Scientist: The site we are considering, on a Mov34/MPN/PAD-1 family protein from the DPANN group, puts greasy side chains right beside a cluster of acids. How does a nanobody cover the first without burying the charge of the second?

The target sequence is: MAWKIKHTVVHAILESAKHTYPDEFIALLGGNNKEQTITELVILPAIFGSEHAELRTDLLPFNANTVGSIHSHPGYSNRPSPEDLDTFAELGPIHLIVCEPFTEHNMAAYDQNGRKIQLQIVSEIQQK

The starting nanobody is: EVQLVESGGGLVQAGGSLRLSCVASGITIKSHLMAWYRQPPGNERDWVATILAKFTYYADSVKGRFTVSRDNAKNTLYLQMNSLEPEDTATYYCWDFKHQIWGQGTLVTVSS

Colleague: We can examine that step by step, though every structure and binding outcome here comes from computation, with nothing measured. Residues are numbered sequentially along each chain, without an antibody scheme. Each step is compared with the working design, the best so far.

Scientist: Take L33Q. The binder's Leu33, in CDR1, rests against the target's Phe48.

Colleague: Predicted affinity is about the same, so Leu33 stays. The binder shifts: Gln33 meets the target's Leu28 and Leu44, while the binder's Lys54 loses its salt bridge. Gains and losses may cancel.

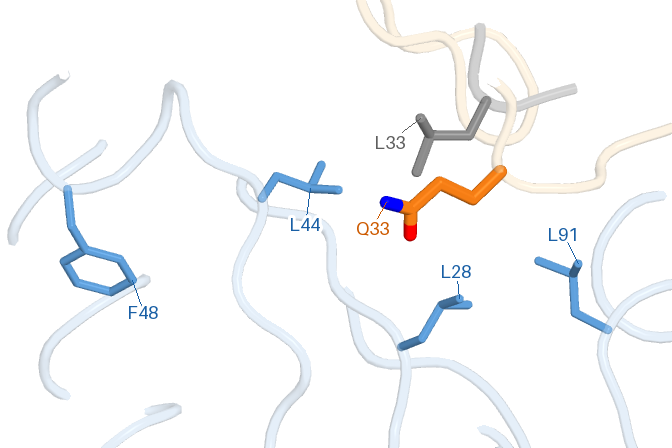
L33Q beside the target's Leu28, Leu44 and Phe48, with the old side chain gray, the new one orange and target residues blue. The close-ups each come from a single predicted structure, whose polar contacts are dashed; the text follows the consensus of the predictions, so the two can differ.

Scientist: What about K54Y? That CDR2 lysine forms a salt bridge with the target's Glu24.

Colleague: It is predicted to bind more weakly and is dropped. No reliable binding arrangement emerges, so the contacts are unknown, but a neutral ring probably makes a poor partner for the acids there.

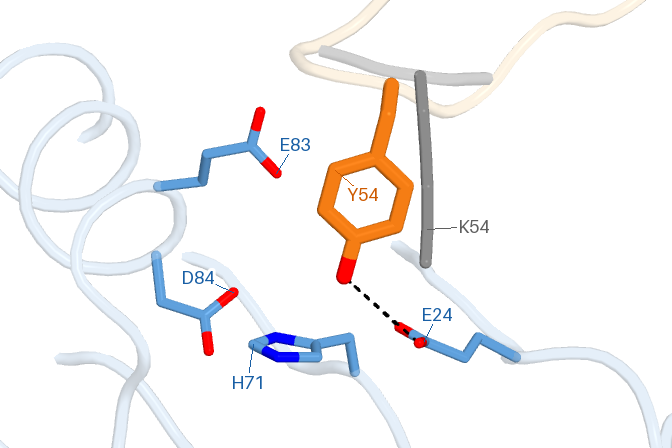
K54Y with the target's Glu24, Glu83 and Asp84.

Scientist: And K54R, replacing the same partner of the target's Glu24?

Colleague: Predicted affinity is higher, and Arg54 enters the working design. It forms salt bridges with the target's Glu24, Glu83 and Asp84, plus a backbone hydrogen bond with Glu83. Its broad guanidinium group can plausibly serve several carboxylates better than lysine's single amino group.

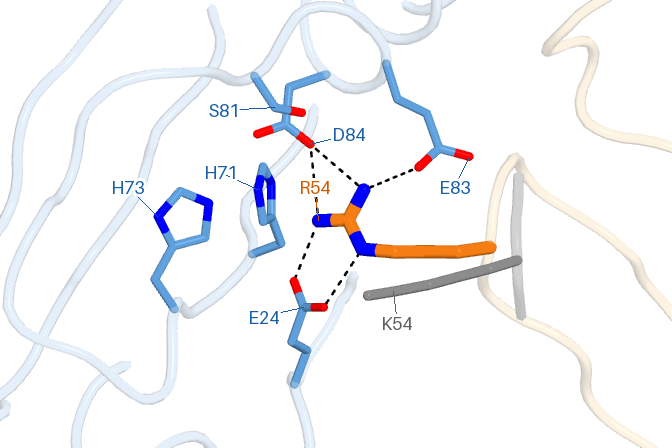
K54R among the target's Glu24, Glu83 and Asp84.

Scientist: Next door is A53L. The binder's Ala53 lies against the target's Glu83.

Colleague: The predicted effect is negative, so alanine remains. Leu53 reaches the target's Thr87 as well as Glu83, but greasy bulk may crowd this polar spot.

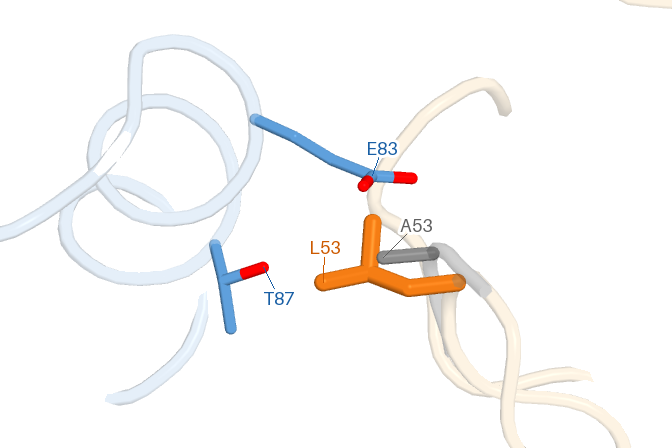
A53L beside the target's Glu83 and Thr87.

Scientist: How does L52A fare? Leu52, in CDR2, nestles against the target's Ile26, Thr87 and Leu91.

Colleague: It is far inferior by the score and is discarded. The model finds no convincing placement for the binder. A methyl group presumably cannot fill the hydrophobic space that leucine occupies.

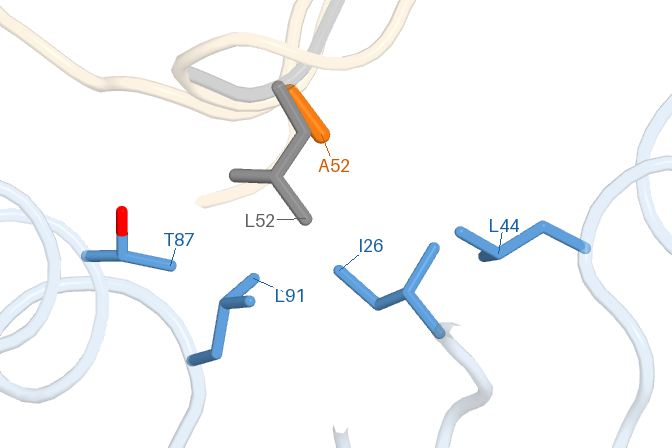
L52A with the target's Ile26, Thr87 and Leu91.

Scientist: Consider T50W. The binder's Thr50 touches the target's Phe48.

Colleague: That is predicted to be harmless but no help, and Thr50 stays. Trp50 contacts the target's Ile26, Leu44, Pro45 and Ile47, but the binder moves and its His32 loses a hydrogen bond to the target's Glu90. The added surface seems to come at a price elsewhere.

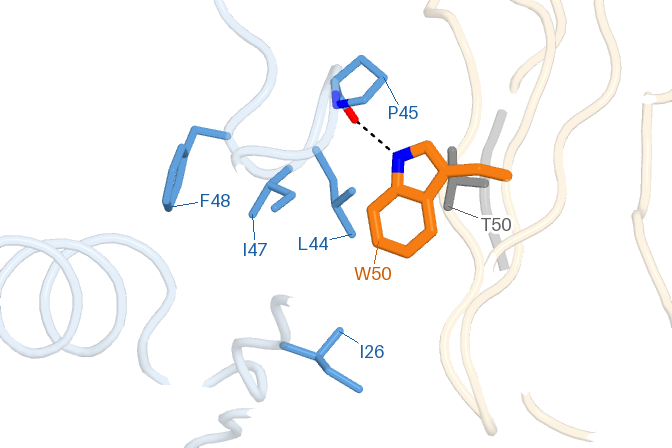
T50W with the target's Ile26, Leu44, Pro45, Ile47 and Phe48.

Scientist: In CDR3, what does F97Y do? Phe97 sits against the target's Pro61 and Leu91.

Colleague: The score hardly moves, so phenylalanine is retained. Tyr97 hydrogen-bonds to the target's Thr66 in place of those nonpolar contacts, apparently an even trade.

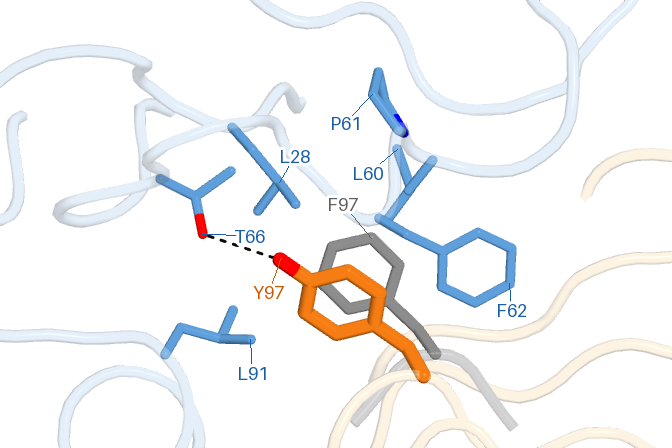
F97Y near the target's Pro61, Thr66 and Leu91.

Scientist: Then S31G, in CDR1, where serine leans on the target's Asp86?

Colleague: This swap is predicted to be helpful and is carried forward. Gly31 only grazes the target's Asp86, Thr87 and Glu90, while the binder's Lys30 settles against Asp86. Removing the side chain may let the loop fit more comfortably along that helix.

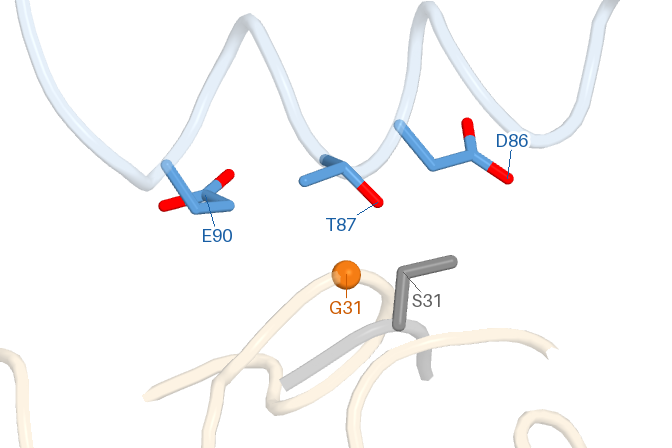
S31G facing the target's Asp86, Thr87 and Glu90.

Scientist: Now K30R+R54H. The binder's Lys30 touches the target's Asp86, and Arg54 bridges the target's Glu24, Glu83 and Asp84.

Colleague: The pair is inferior by the score, and neither is kept. Arg30 gains a salt bridge to Asp86, while His54 offers hydrogen bonds to Glu24 and Glu83 but no salt bridges. A shorter, mostly neutral histidine is a plausible cause, though the swaps cannot be separated.

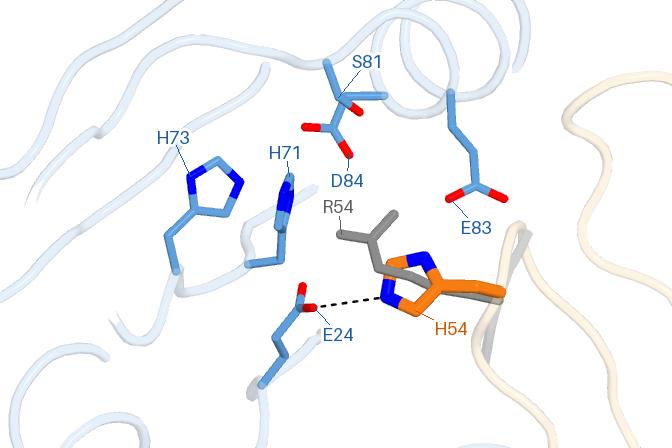
R54H with the target's Glu24, Glu83 and Asp84.

Scientist: What about Y57W? Tyr57, in CDR2, contacts the target's Leu44.

Colleague: Predicted binding is essentially unchanged, leaving Tyr57 in place. Trp57 spreads over the target's Ile26, Leu44, Pro45 and Phe48, but the binder's Ala35, Tyr37 and Trp95 lose their packing against Phe48. The larger ring may simply redistribute contact.

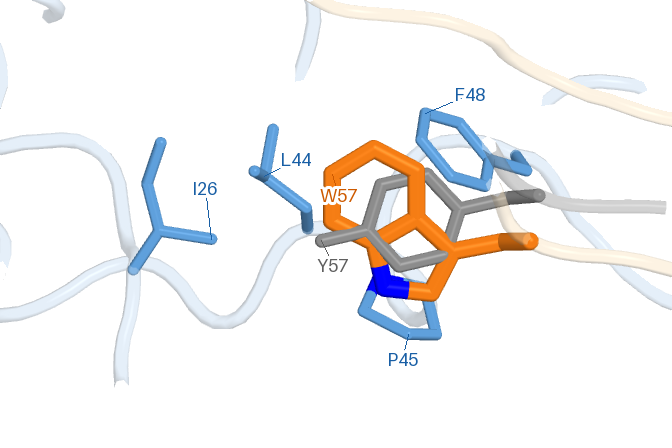
Y57W against the target's Ile26, Leu44, Pro45 and Phe48.

Scientist: And Y57F+H99T? Tyr57 again starts on the target's Leu44, while His99, in CDR3, has no lasting contact with the target.

Colleague: That design is predicted to bind more tightly, so both swaps join the working design. Phe57 covers the target's Ile26, Leu44 and Pro45, and Thr99 still has no regular partner. The binder's framework residues Glu44 and Trp102 gain contact with the target's Glu54 and Leu55, respectively. Shedding a hydroxyl may suit the greasy patch, but an indirect effect of Thr99 is possible too.

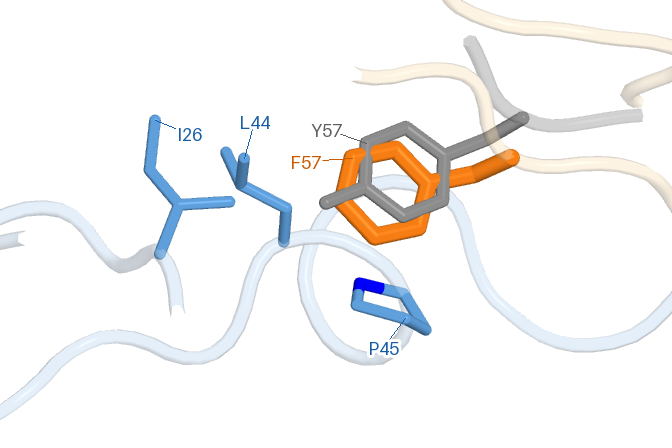
Y57F against the target's Ile26, Leu44 and Pro45.

Scientist: How about L52M, replacing the leucine that meets the target's Ile26, Thr87 and Leu91?

Colleague: Predicted affinity is lower, and Leu52 stays. Met52 touches the same residues, so the contacts alone do not explain it. Perhaps branched leucine fits more snugly than flexible methionine.

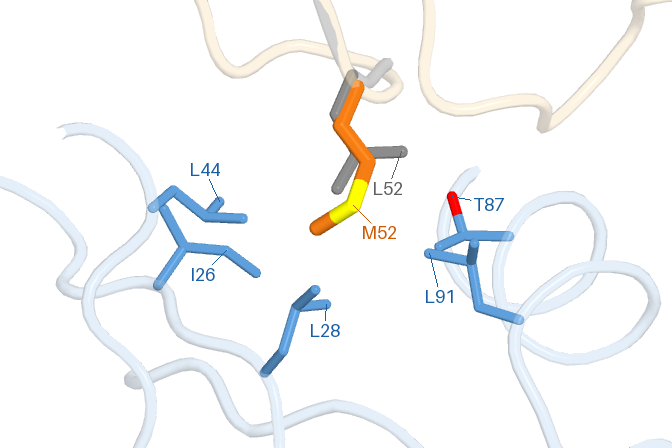
L52M with the target's Ile26, Thr87 and Leu91.

Scientist: Take K30H+K98Y. The binder's Lys30 lies on the target's Asp86, and Lys98, in CDR3, forms a salt bridge with the target's Glu90.

Colleague: The predicted effect is strongly negative, so both lysines remain. His30 hydrogen-bonds to Asp86, and Tyr98 to the backbone of the target's Glu90 and Leu91. Those bonds probably cannot make up for removing positive charge beside an acidic helix, though each swap's share is unknown.

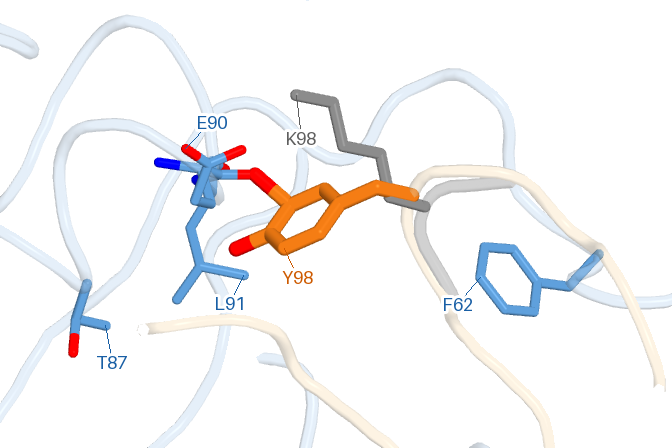
K98Y beside the target's Glu90 and Leu91.

Scientist: What happens with T50R+W95Y? The binder's Thr50 and Trp95 both touch the target's Phe48, and Trp95 also reaches its Leu60.

Colleague: Together they are predicted to be very harmful and are rejected. The binder shifts, Arg50 hydrogen-bonds to the backbone of the target's Pro45, and Tyr95 holds no consistent contact. The binder's Leu33 also leaves Phe48. Uncovering that ring or putting charge into a nonpolar patch could each be responsible.

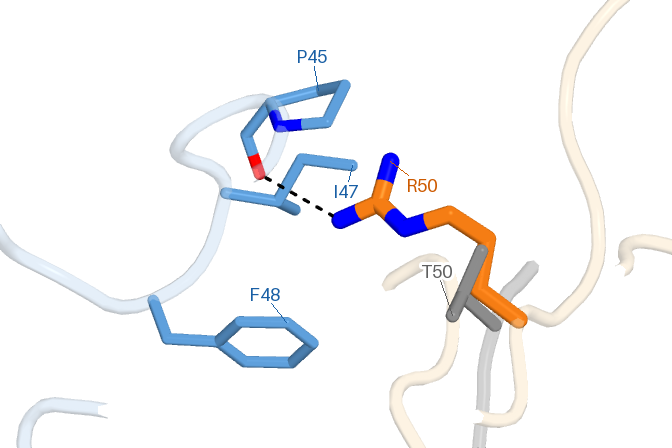
T50R near the target's Pro45 and Phe48.

Scientist: And A35I? The binder's Ala35 just brushes the target's Phe48.

Colleague: It comes out level by the score and is not adopted. Ile35 and the binder's Phe57 now press on Phe48, while Leu33 and Trp95 lose it. Room around that ring appears limited.

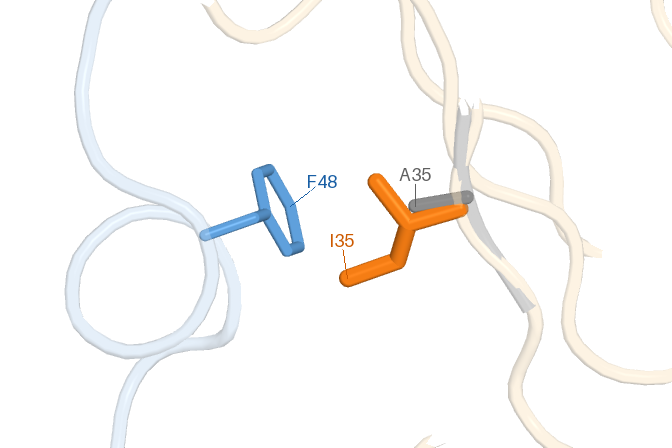
A35I beside the target's Phe48.

Scientist: What of G31V, where the binder's glycine skims the target's Asp86, Thr87 and Glu90?

Colleague: Valine is predicted to bind more weakly, so Gly31 stays. Val31 contacts Asp86 and Thr87, and the binder's Lys30 gains a salt bridge to Asp86. Since glycine also outranks serine, this position probably favors minimal bulk or a flexible backbone.

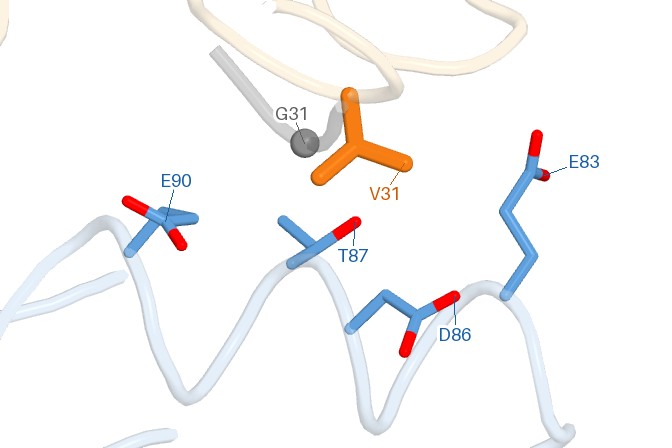
G31V facing the target's Asp86, Thr87 and Glu90.

Scientist: Then G31D+K98Y? The binder's Gly31 lies lightly along that same helix, and Lys98 pairs with the target's Glu90.

Colleague: Predicted affinity is much lower, and both are set aside. Asp31 puts negative charge against the target's Asp86, and Tyr98 scarcely reaches Glu90. The binder's CDR2 also loses some packing. Repulsion and the missing salt bridge may both matter, but neither swap is isolated.

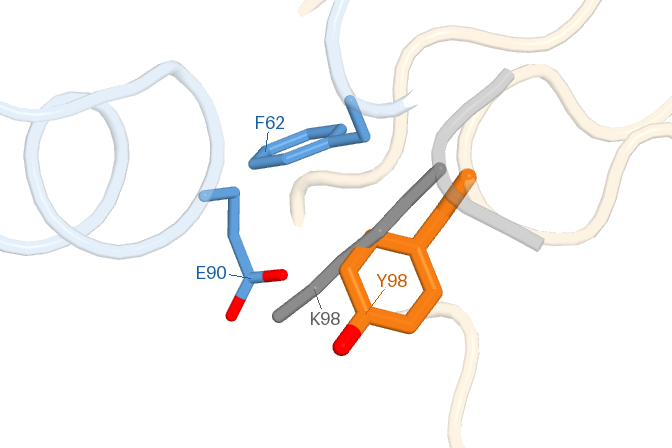
K98Y with the target's Phe62 and Glu90.

Scientist: How does L33M+F55I do? The binder's Leu33 touches the target's Phe48, and Phe55, in CDR2, lies against the target's Glu24, Ile26 and His71.

Colleague: By the score it is far inferior, and the working design stands. Met33 keeps Phe48 and adds the target's Leu44, while Ile55 keeps Glu24 and Ile26 but loses His71. Since position 33 tolerates glutamine, losing the flat ring at 55 is the likelier cause, though that remains an inference.

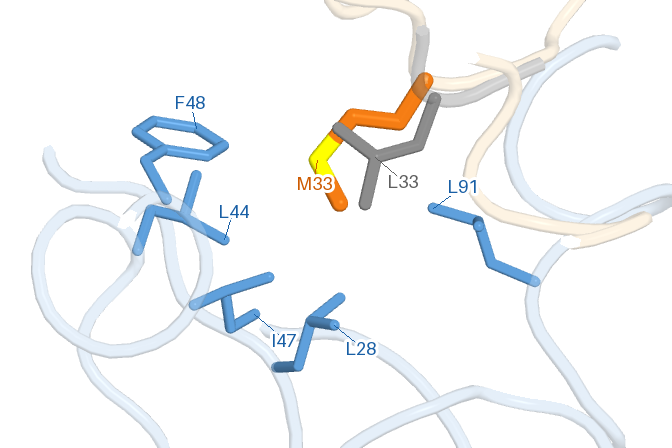
L33M near the target's Leu44 and Phe48.

Scientist: Which design is best overall?

Colleague: The one carrying S31G+K54R+Y57F+H99T. It is far superior to the start by the score, and its interface is predicted with confidence.

Its sequence is: EVQLVESGGGLVQAGGSLRLSCVASGITIKGHLMAWYRQPPGNERDWVATILARFTFYADSVKGRFTVSRDNAKNTLYLQMNSLEPEDTATYYCWDFKTQIWGQGTLVTVSS

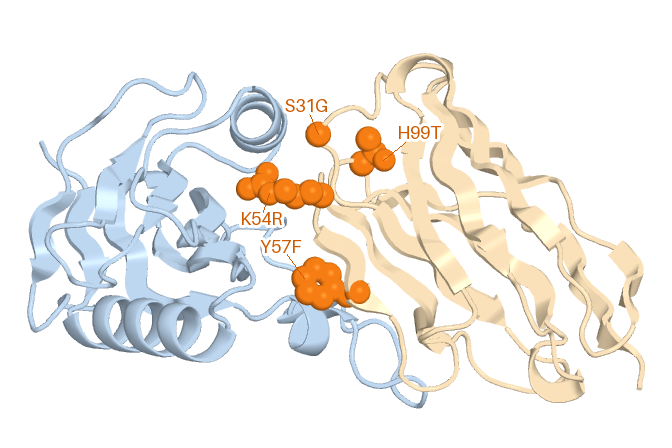
The final complex, with the target pale blue, the binder pale orange and side chains that differ from the start as orange spheres.

Scientist: So what does this target want from a binder?

Colleague: The predictions favor a closely fitted hydrophobic center with positive charge beside it. The binder's Leu52 suits the target's Ile26, Thr87 and Leu91, with Phe55 and Phe57 extending the cover over Ile26. The binder's Leu33, Trp47, Thr50 and Trp95 surround the target's Phe48, where extra bulk brings no predicted gain. For the acids, the predictions favor binder Arg54 at the target's Glu24, Glu83 and Asp84, and small residues at binder positions 31 and 53. They also support keeping the binder's Lys30 and Lys98 by the target's Asp86 and Glu90, though that evidence comes only from paired swaps, as it does for Phe55, Phe57 and Trp95.

They weigh against shrinking or reshaping Leu52, removing positive charge at binder position 54, crowding the target's acidic helix and, less certainly, placing an acid opposite it.